Student: The target is a putative pre-16S rRNA nuclease from Candidatus Moranbacteria: MEDKKNYLGIDWGATNIGVALAHSETGVALPLRTLPNDKNTVAILGDIIVSENIGTVVIGKPSYEHQEEKEHPGETLGKLLAEQFSIQVEYQNEMFTTKMAQANLLEQGIKHSSKNNDEEAARIILQEWLAKKES

The starting minibinder is: PPLGNLSPREQMRIIKRQYRPAYRKVRREERRLMRELRRDPGNRGLQRKIRIHRMVMRRLLILIQ

Predicted structure:
């Protein structure tokens, strides 16, 4: 296994989880799929992690203004993934990512299902994290 | 939020700003890899990288349209 591992982006929501993928060769995030947020989510993400050769999962985290003492539910998911699949988990603050996702969701909501909206949010989260990593 | 109040045309303009530079970057690298493959045609690593870049280019074209 000499190939670099790939990246997965996650947009955590109470009802749905948006997922995006970036191959290490291109560094370009693309929407992958939307999952229901239920008891099967971790197992399905585990299957994706193995099949797509994922080394790092990037999870969106809302930006809180001053005191960020409460764990976001996406962080709970991140801890489970790191423990079960031996991957790195990183977090990306979402303030401007959320606004770009809302713009993309509005366009996709007119023409596409809500499934595409969650995937686009995940894509933006991952792409912004990748841009920061290269600098 | 200003983005939530934008017309569909304005929103599409913002989306295209994100994807067109990514498409050009990936296309530029695919062309570079093709030049390398010409010098080493049996290189399976280069062949795989080129397939990945082309798949990403196709996906980006859909997102731009």
């Amino acid at each position: 296994m000499e190939d670099k591992k790939n990246y997965l982006g996650i947009d955590w929501g109470a009802t749905n989880i948006g997922v995006a993928l970036a191959h290490s060769e291109t560094g370009v995030a693309l929407p992958l799929r939307t999952l229901p947020n239920d008891k099967n989510t971790v197992a399905i993400l585990g299957d994706i992690i193995v099949s797509e050769n994922i080394g790092t999962v990037v999870i969106g985290k809302p930006s809180y203004e001053h005191q960020e003492e409460k764990e976001h539910p996406g962080e709970t998911l991140g801890k489970l993934l790191a423990e079960q699949f031996s991957i790195q988990v990183e977090y990306q603050n979402e303030m401007f990512t959320t606004k770009m996702a809302q713009a993309n969701l509005l366009e996709q909501g007119i023409k596409h299902s809500s499934k595409n909206n969650d995937e686009e949010a995940a894509r933006i989260i991952l792409q912004e994290w990748l841009a920061k990593k290269e600098s | 939020p200003p983005l939530g109040n934008l017309s569909p045309r304005e929103q599409m303009r913002i989306i295209k700003r994100q994807y067109r530079p990514a498409y050009r970057k990936v296309r530029r690298e695919e062309r570079r890899l093709m030049r390398e493959l010409r010098r080493d045609p049996g290189n399976r690593g280069l062949q795989r990288k080129i397939r990945i870049h082309r798949m990403v280019m196709r996906r980006l074209l859909i997102l731009i349209q």

Tutor: Every structure and binding outcome here comes from computation, with nothing measured.

Student: The first change is S7P, at a binder loop residue with no steady target contact. Is the variant predicted to bind more strongly than the start?

Tutor: Yes, and it becomes the incumbent. P7 makes no steady contact either, but the pose shifts, bringing binder M12 against target L105 and binder I15 against target E120. Proline may stiffen the loop leading into helix 1.

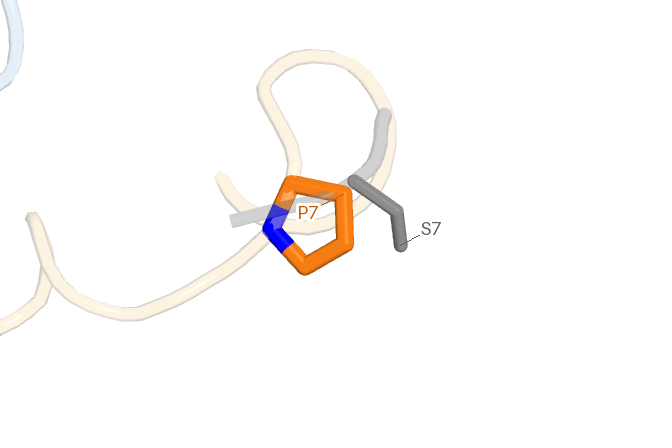
S7P has no target residue near enough to draw; close-ups show old side chains in gray, new ones in orange and target residues in blue. Throughout, dashed lines are the polar contacts of just the one model drawn; the discussion ignores those that don't recur across predictions.

Student: In helix 2, R48 only grazes target E25. Does R48K favour binding or disfavour it?

Tutor: Neither, the predictions suggest, so R48 stays. K48 forms a salt bridge with target D3, perhaps just trading one acidic neighbour for another.

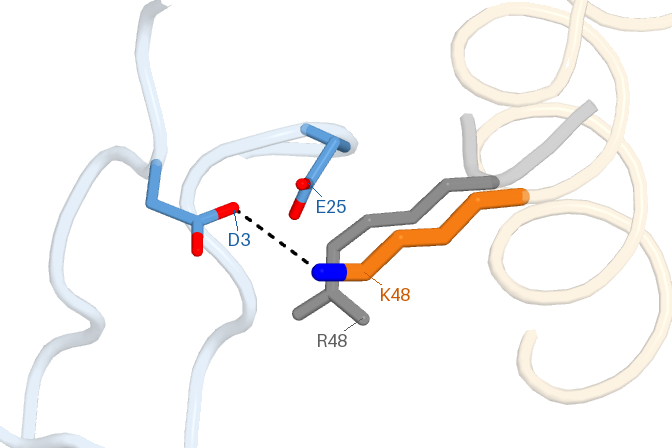
R48K with target D3 and E25.

Student: P8 in helix 1 rests on target L105, and I52 in helix 2 on target H23 and E25. Would P8R+I52V outcompete the incumbent?

Tutor: No, it is predicted to lose. V52 keeps both partners, but R8 has no steady contact and binder M12 leaves target L105. Lost packing there may be the cost, though the two changes can't be separated.

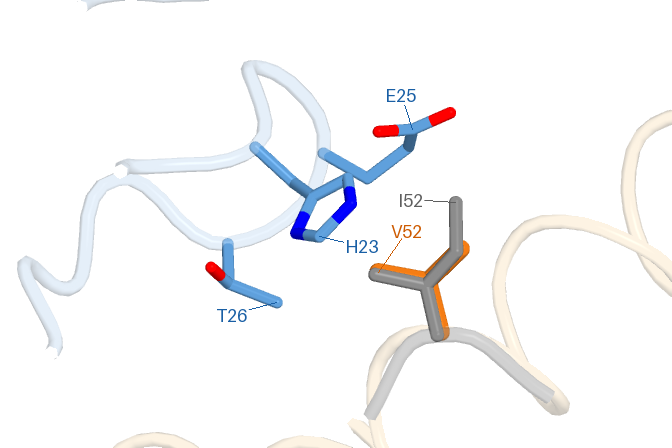
I52V with target H23, E25 and T26.

Student: V56, in helix 2, sits against target T26, V28 and L30. How's binding affected by V56L?

Tutor: Very negatively in the prediction, which finds no reliable pose. Leucine is also hydrophobic, so the site probably demands valine's compact shape.

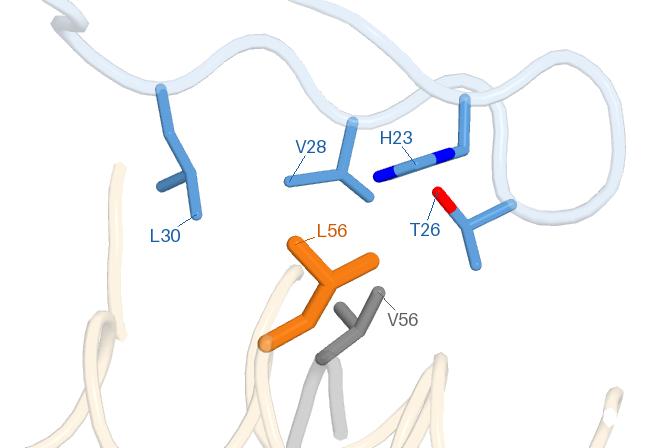
V56L with target H23, T26, V28 and L30.

Student: H53, a turn earlier, lies on target E25 and T26. Is H53F a stronger binder than the incumbent?

Tutor: No, it is predicted to be weaker. F53 keeps both partners and binder K49 gains target E25, but the pose moves, and binder M12, I15 and V26 lose target L105, E120 and V28 respectively. Histidine's polar ring may suit its polar neighbours better.

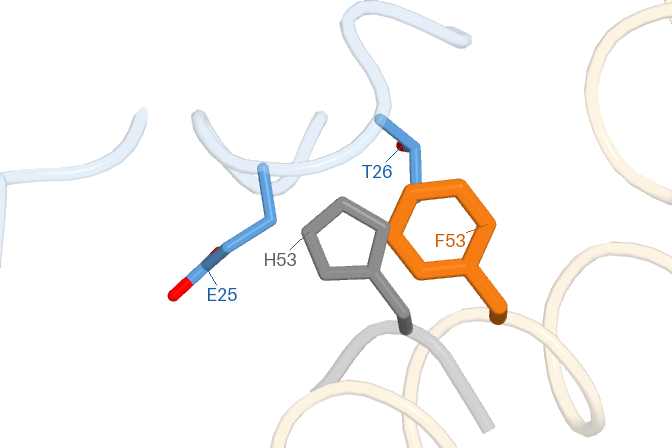
H53F with target E25 and T26.

Student: Y19, in helix 1, hydrogen-bonds to target E120 and R123 and leans on the latter. V56 touches target T26, V28 and L30. Does Y19A+V56E favour binding or disfavour it?

Tutor: It strongly disfavours predicted binding, leaving no dependable pose. Alanine removes the ring and hydroxyl, while glutamate brings charge to a largely hydrophobic patch. Either might be enough.

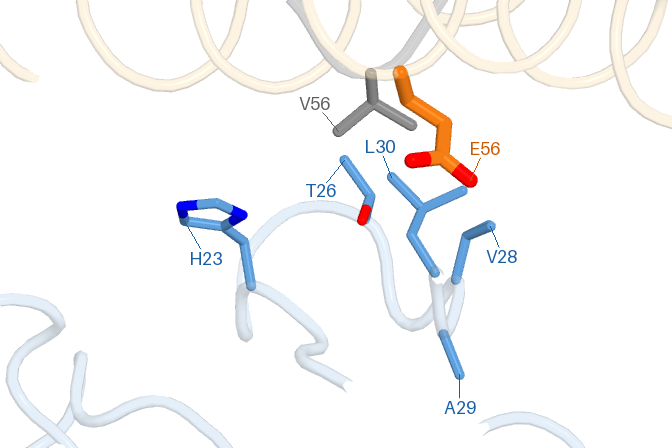
V56E, laid onto the earlier design's pose, with target H23, T26, V28, A29 and L30.

Student: At those same two sites, would Y19H+V56S outcompete the incumbent?

Tutor: No, it is expected to lose badly, again without a trustworthy pose. Histidine may lack tyrosine's reach, and serine offers little hydrophobic surface, but neither is tested alone.

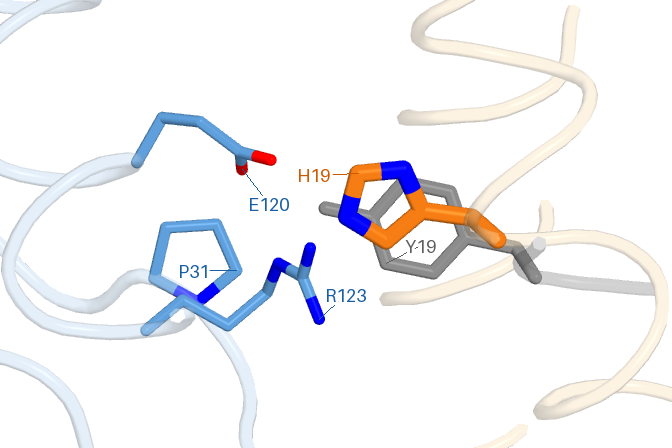
Y19H with target P31, E120 and R123.

Student: Back to H53, on target E25 and T26. How's binding affected by H53L?

Tutor: Very negatively, by prediction. L53 hardly reaches either partner, and binder V26 and V56 both lose target V28. Since phenylalanine costs less, a flat ring probably helps here, preferably a polar one.

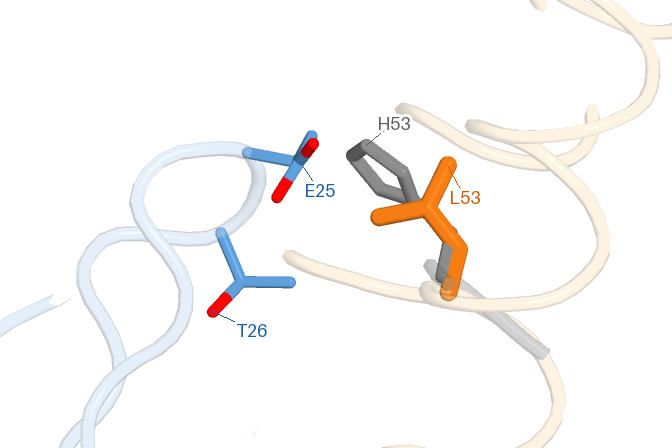
H53L with target E25 and T26.

Student: K49, in helix 2, sits near the like-charged target K4. Is K49N a stronger binder?

Tutor: No, it is predicted to be about equivalent, so K49 stays. N49 settles against target E25 in a shifted pose. The repulsion it removes was perhaps mild.

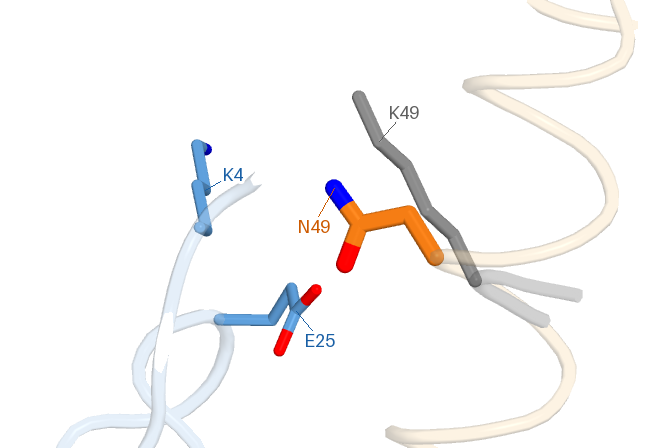
K49N with target K4 and E25.

Student: In helix 1, Q18 hydrogen-bonds to target R123, and K25 brushes target T26, G27 and V28. Does Q18A+K25E favour binding or disfavour it?

Tutor: It heavily disfavours modelled binding. Neither new residue holds a contact, the pose shifts, and binder M12, I15 and V26 lose packing. The missing hydrogen bond could be responsible, as could the charge reversal.

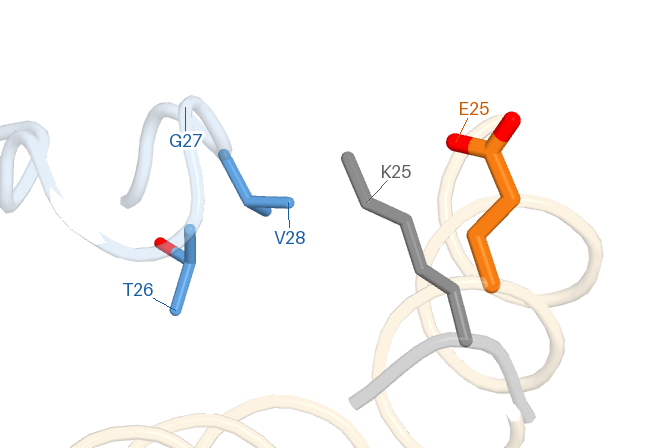
K25E with target T26, G27 and V28.

Student: R59, in helix 2, lies on target L30 and hydrogen-bonds to the backbone of target P31. Would R59V outcompete the incumbent?

Tutor: No, it is predicted to fall far behind, with no convincing pose. Arginine probably does two jobs, packing with its long stem and donating a hydrogen bond from its tip. Valine is short and has no such donor.

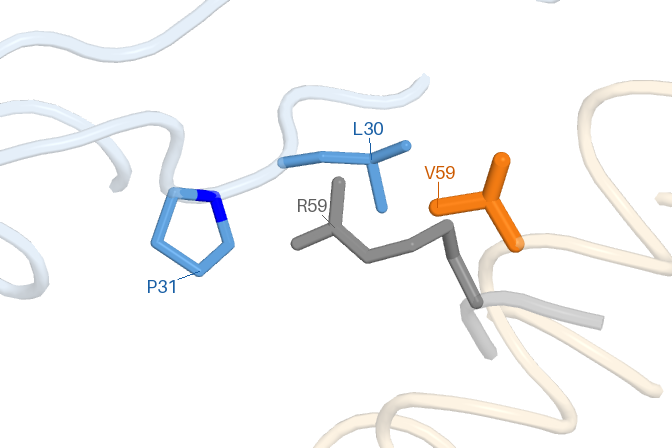
R59V with target L30 and P31.

Student: A22, in helix 1, touches target V28. How's binding affected by A22W?

Tutor: The predicted effect is sharply negative. W22 keeps target V28 and adds Q127, but the pose moves and binder Q18 loses its hydrogen bond to target R123. The bulky ring may wedge the helix out of position.

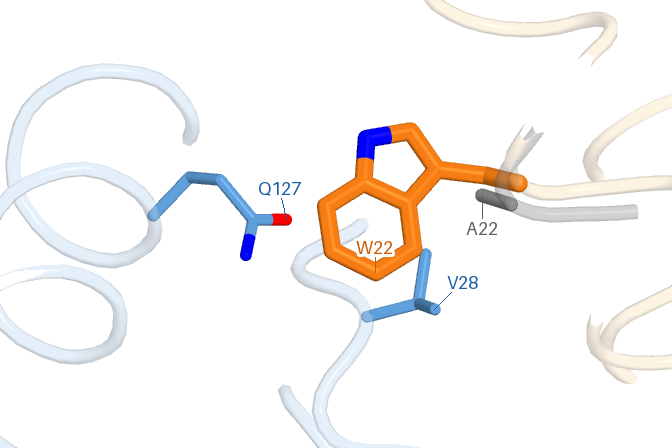
A22W with target V28 and Q127.

Student: L60, in helix 2, covers target V28 and L30. Is L60M a stronger binder?

Tutor: No, it is predicted to be much weaker. M60 keeps both partners and binder K49 gains target E25, but the pose shifts, costing binder M12 and I15 their packing and Q18 its hydrogen bond. Leucine's branched shape may set the angle of the whole binder.

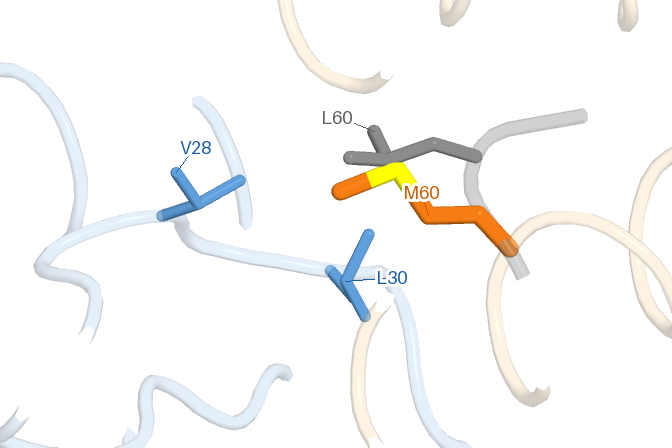
L60M with target V28 and L30.

Student: Q11, in helix 1, rests on target L105. Does Q11K favour binding or disfavour it?

Tutor: It disfavours predicted binding. K11 finds no steady partner, and in the shifted pose binder M12 loses target L105 and binder Q18 loses its bond to target R123. A neutral side chain may sit more easily beside that leucine.

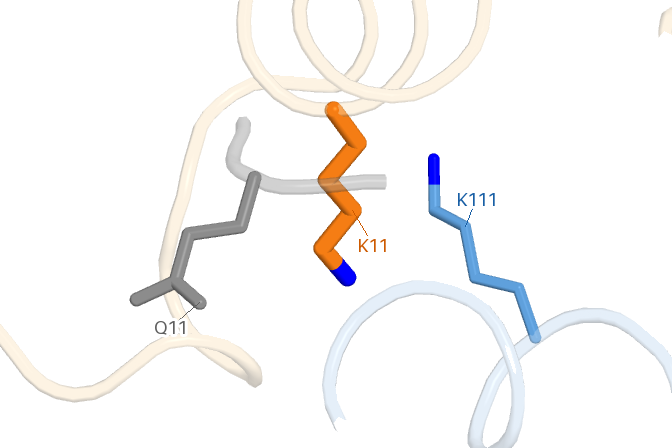
Q11K, with the old binder laid onto the new pose, and target K111.

Student: Returning to L60, on target V28 and L30, would L60F outcompete the incumbent?

Tutor: No, it is expected to lose by a wide margin. F60 keeps both partners, and in the new pose binder Y19 gains target P31 and binder R59 forms a salt bridge with target E52. But Y19 loses its hydrogen bond to target R123, and binder M12 and I15 lose packing. As with methionine, shape seems to matter beyond hydrophobicity.

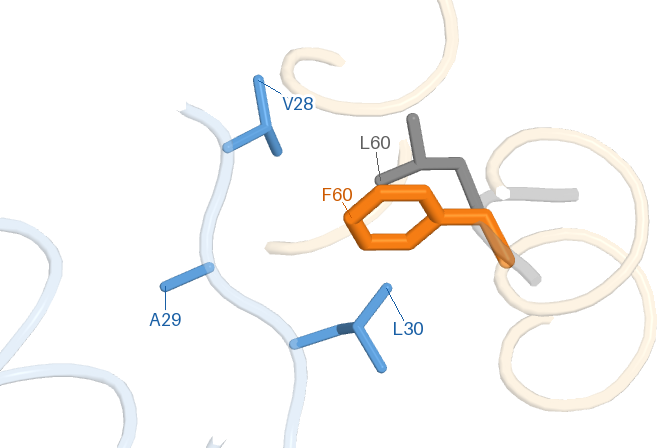
L60F with target V28, A29 and L30.

Student: How's binding affected by Y19I alone, at the tyrosine bonded to target E120 and R123?

Tutor: Very negatively, with no reliable pose predicted. This isolates position 19, and suggests that hydrophobic bulk can't replace tyrosine's ring and hydroxyl.

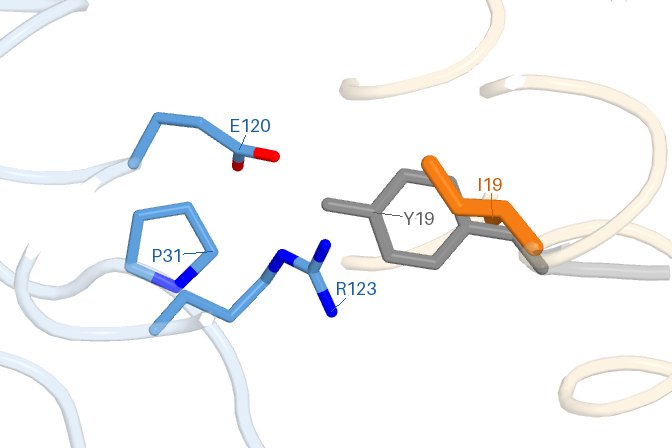
Y19I with target P31, E120 and R123.

Student: Neither N5 in the loop nor R32 in helix 1 has a steady target contact. Is N5M+R32E a stronger binder?

Tutor: Yes, it is predicted to be stronger and becomes the incumbent. Neither new residue makes a steady contact, but binder K25 gains a hydrogen bond to the backbone of target T26. Glutamate might ease repulsion in this arginine-rich helix, though neither change can be credited alone.

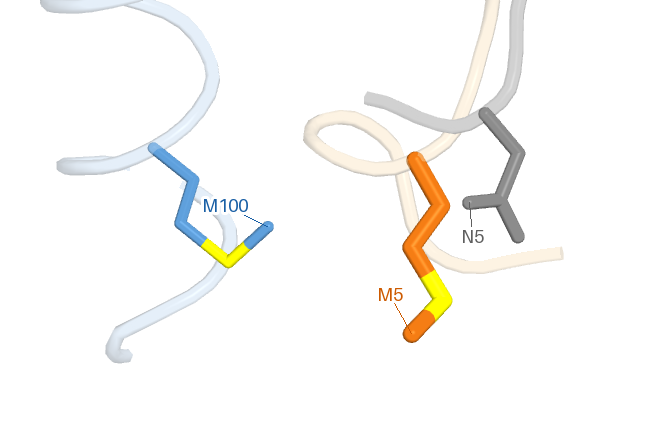
N5M with target M100.

Student: P21, within helix 1, also lacks a steady target contact. Does P21V favour binding or disfavour it?

Tutor: It greatly favours predicted binding and is carried forward. V21 makes no steady contact, while binder L3 loses target A101 and binder M12 loses target L105, so contacts don't explain the gain. Replacing proline restores a backbone hydrogen-bond donor, which may steady the helix between Y19 and A22.

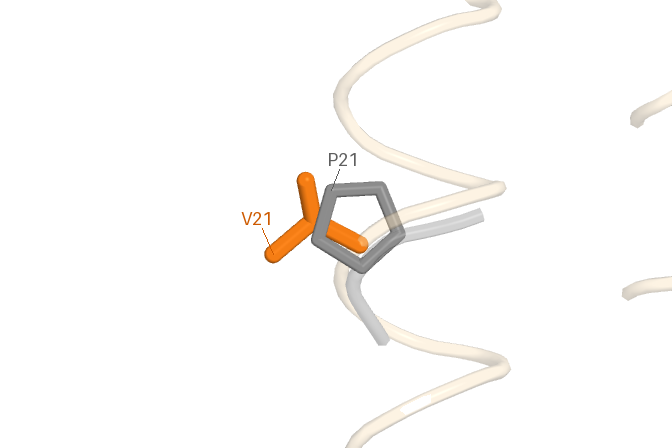
P21V, with no target residue near enough to draw.

Student: Which design is best overall?

Tutor: This last one, N5M+S7P+P21V+R32E, which has a confidently modelled interface and is predicted to bind far better than the start: PPLGMLPPREQMRIIKRQYRVAYRKVRREERELMRELRRDPGNRGLQRKIRIHRMVMRRLLILIQ

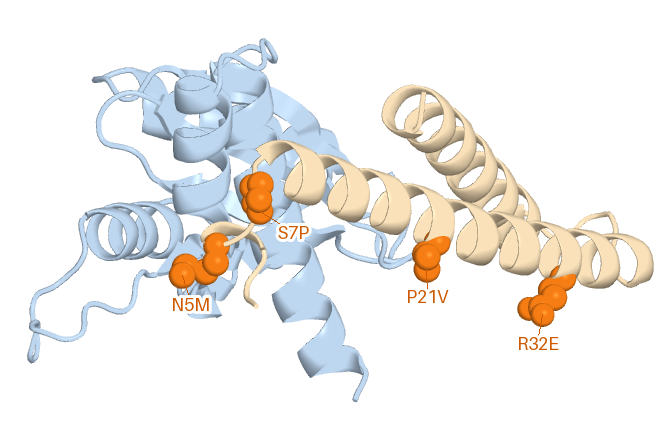
The final complex, with the target in pale blue, the binder in pale orange and side chains that differ from the start as orange spheres.

Student: So what does this target want from a binder?

Tutor: The predictions favour close-fitting side chains over target T26, V28 and L30: a compact valine at binder position 56, leucine at 60 and a small residue at 22. They favour binder R59 reaching the backbone of target P31, and histidine's polar ring at 53, against target E25 and T26. At target E120 and R123 they favour binder Y19, probably helped by Q18, with a neutral residue at 11.

Binder positions 48 and 49 tolerate the changes tried. Every predicted gain comes from positions without steady target contact, possibly by steadying the binder, with proline favoured at loop position 7 and disfavoured at 21, inside the helix. The things to avoid are bulk at 22, reshaped hydrophobic side chains at 56 and 60, and loss of the polar groups at 19, 53 and 59.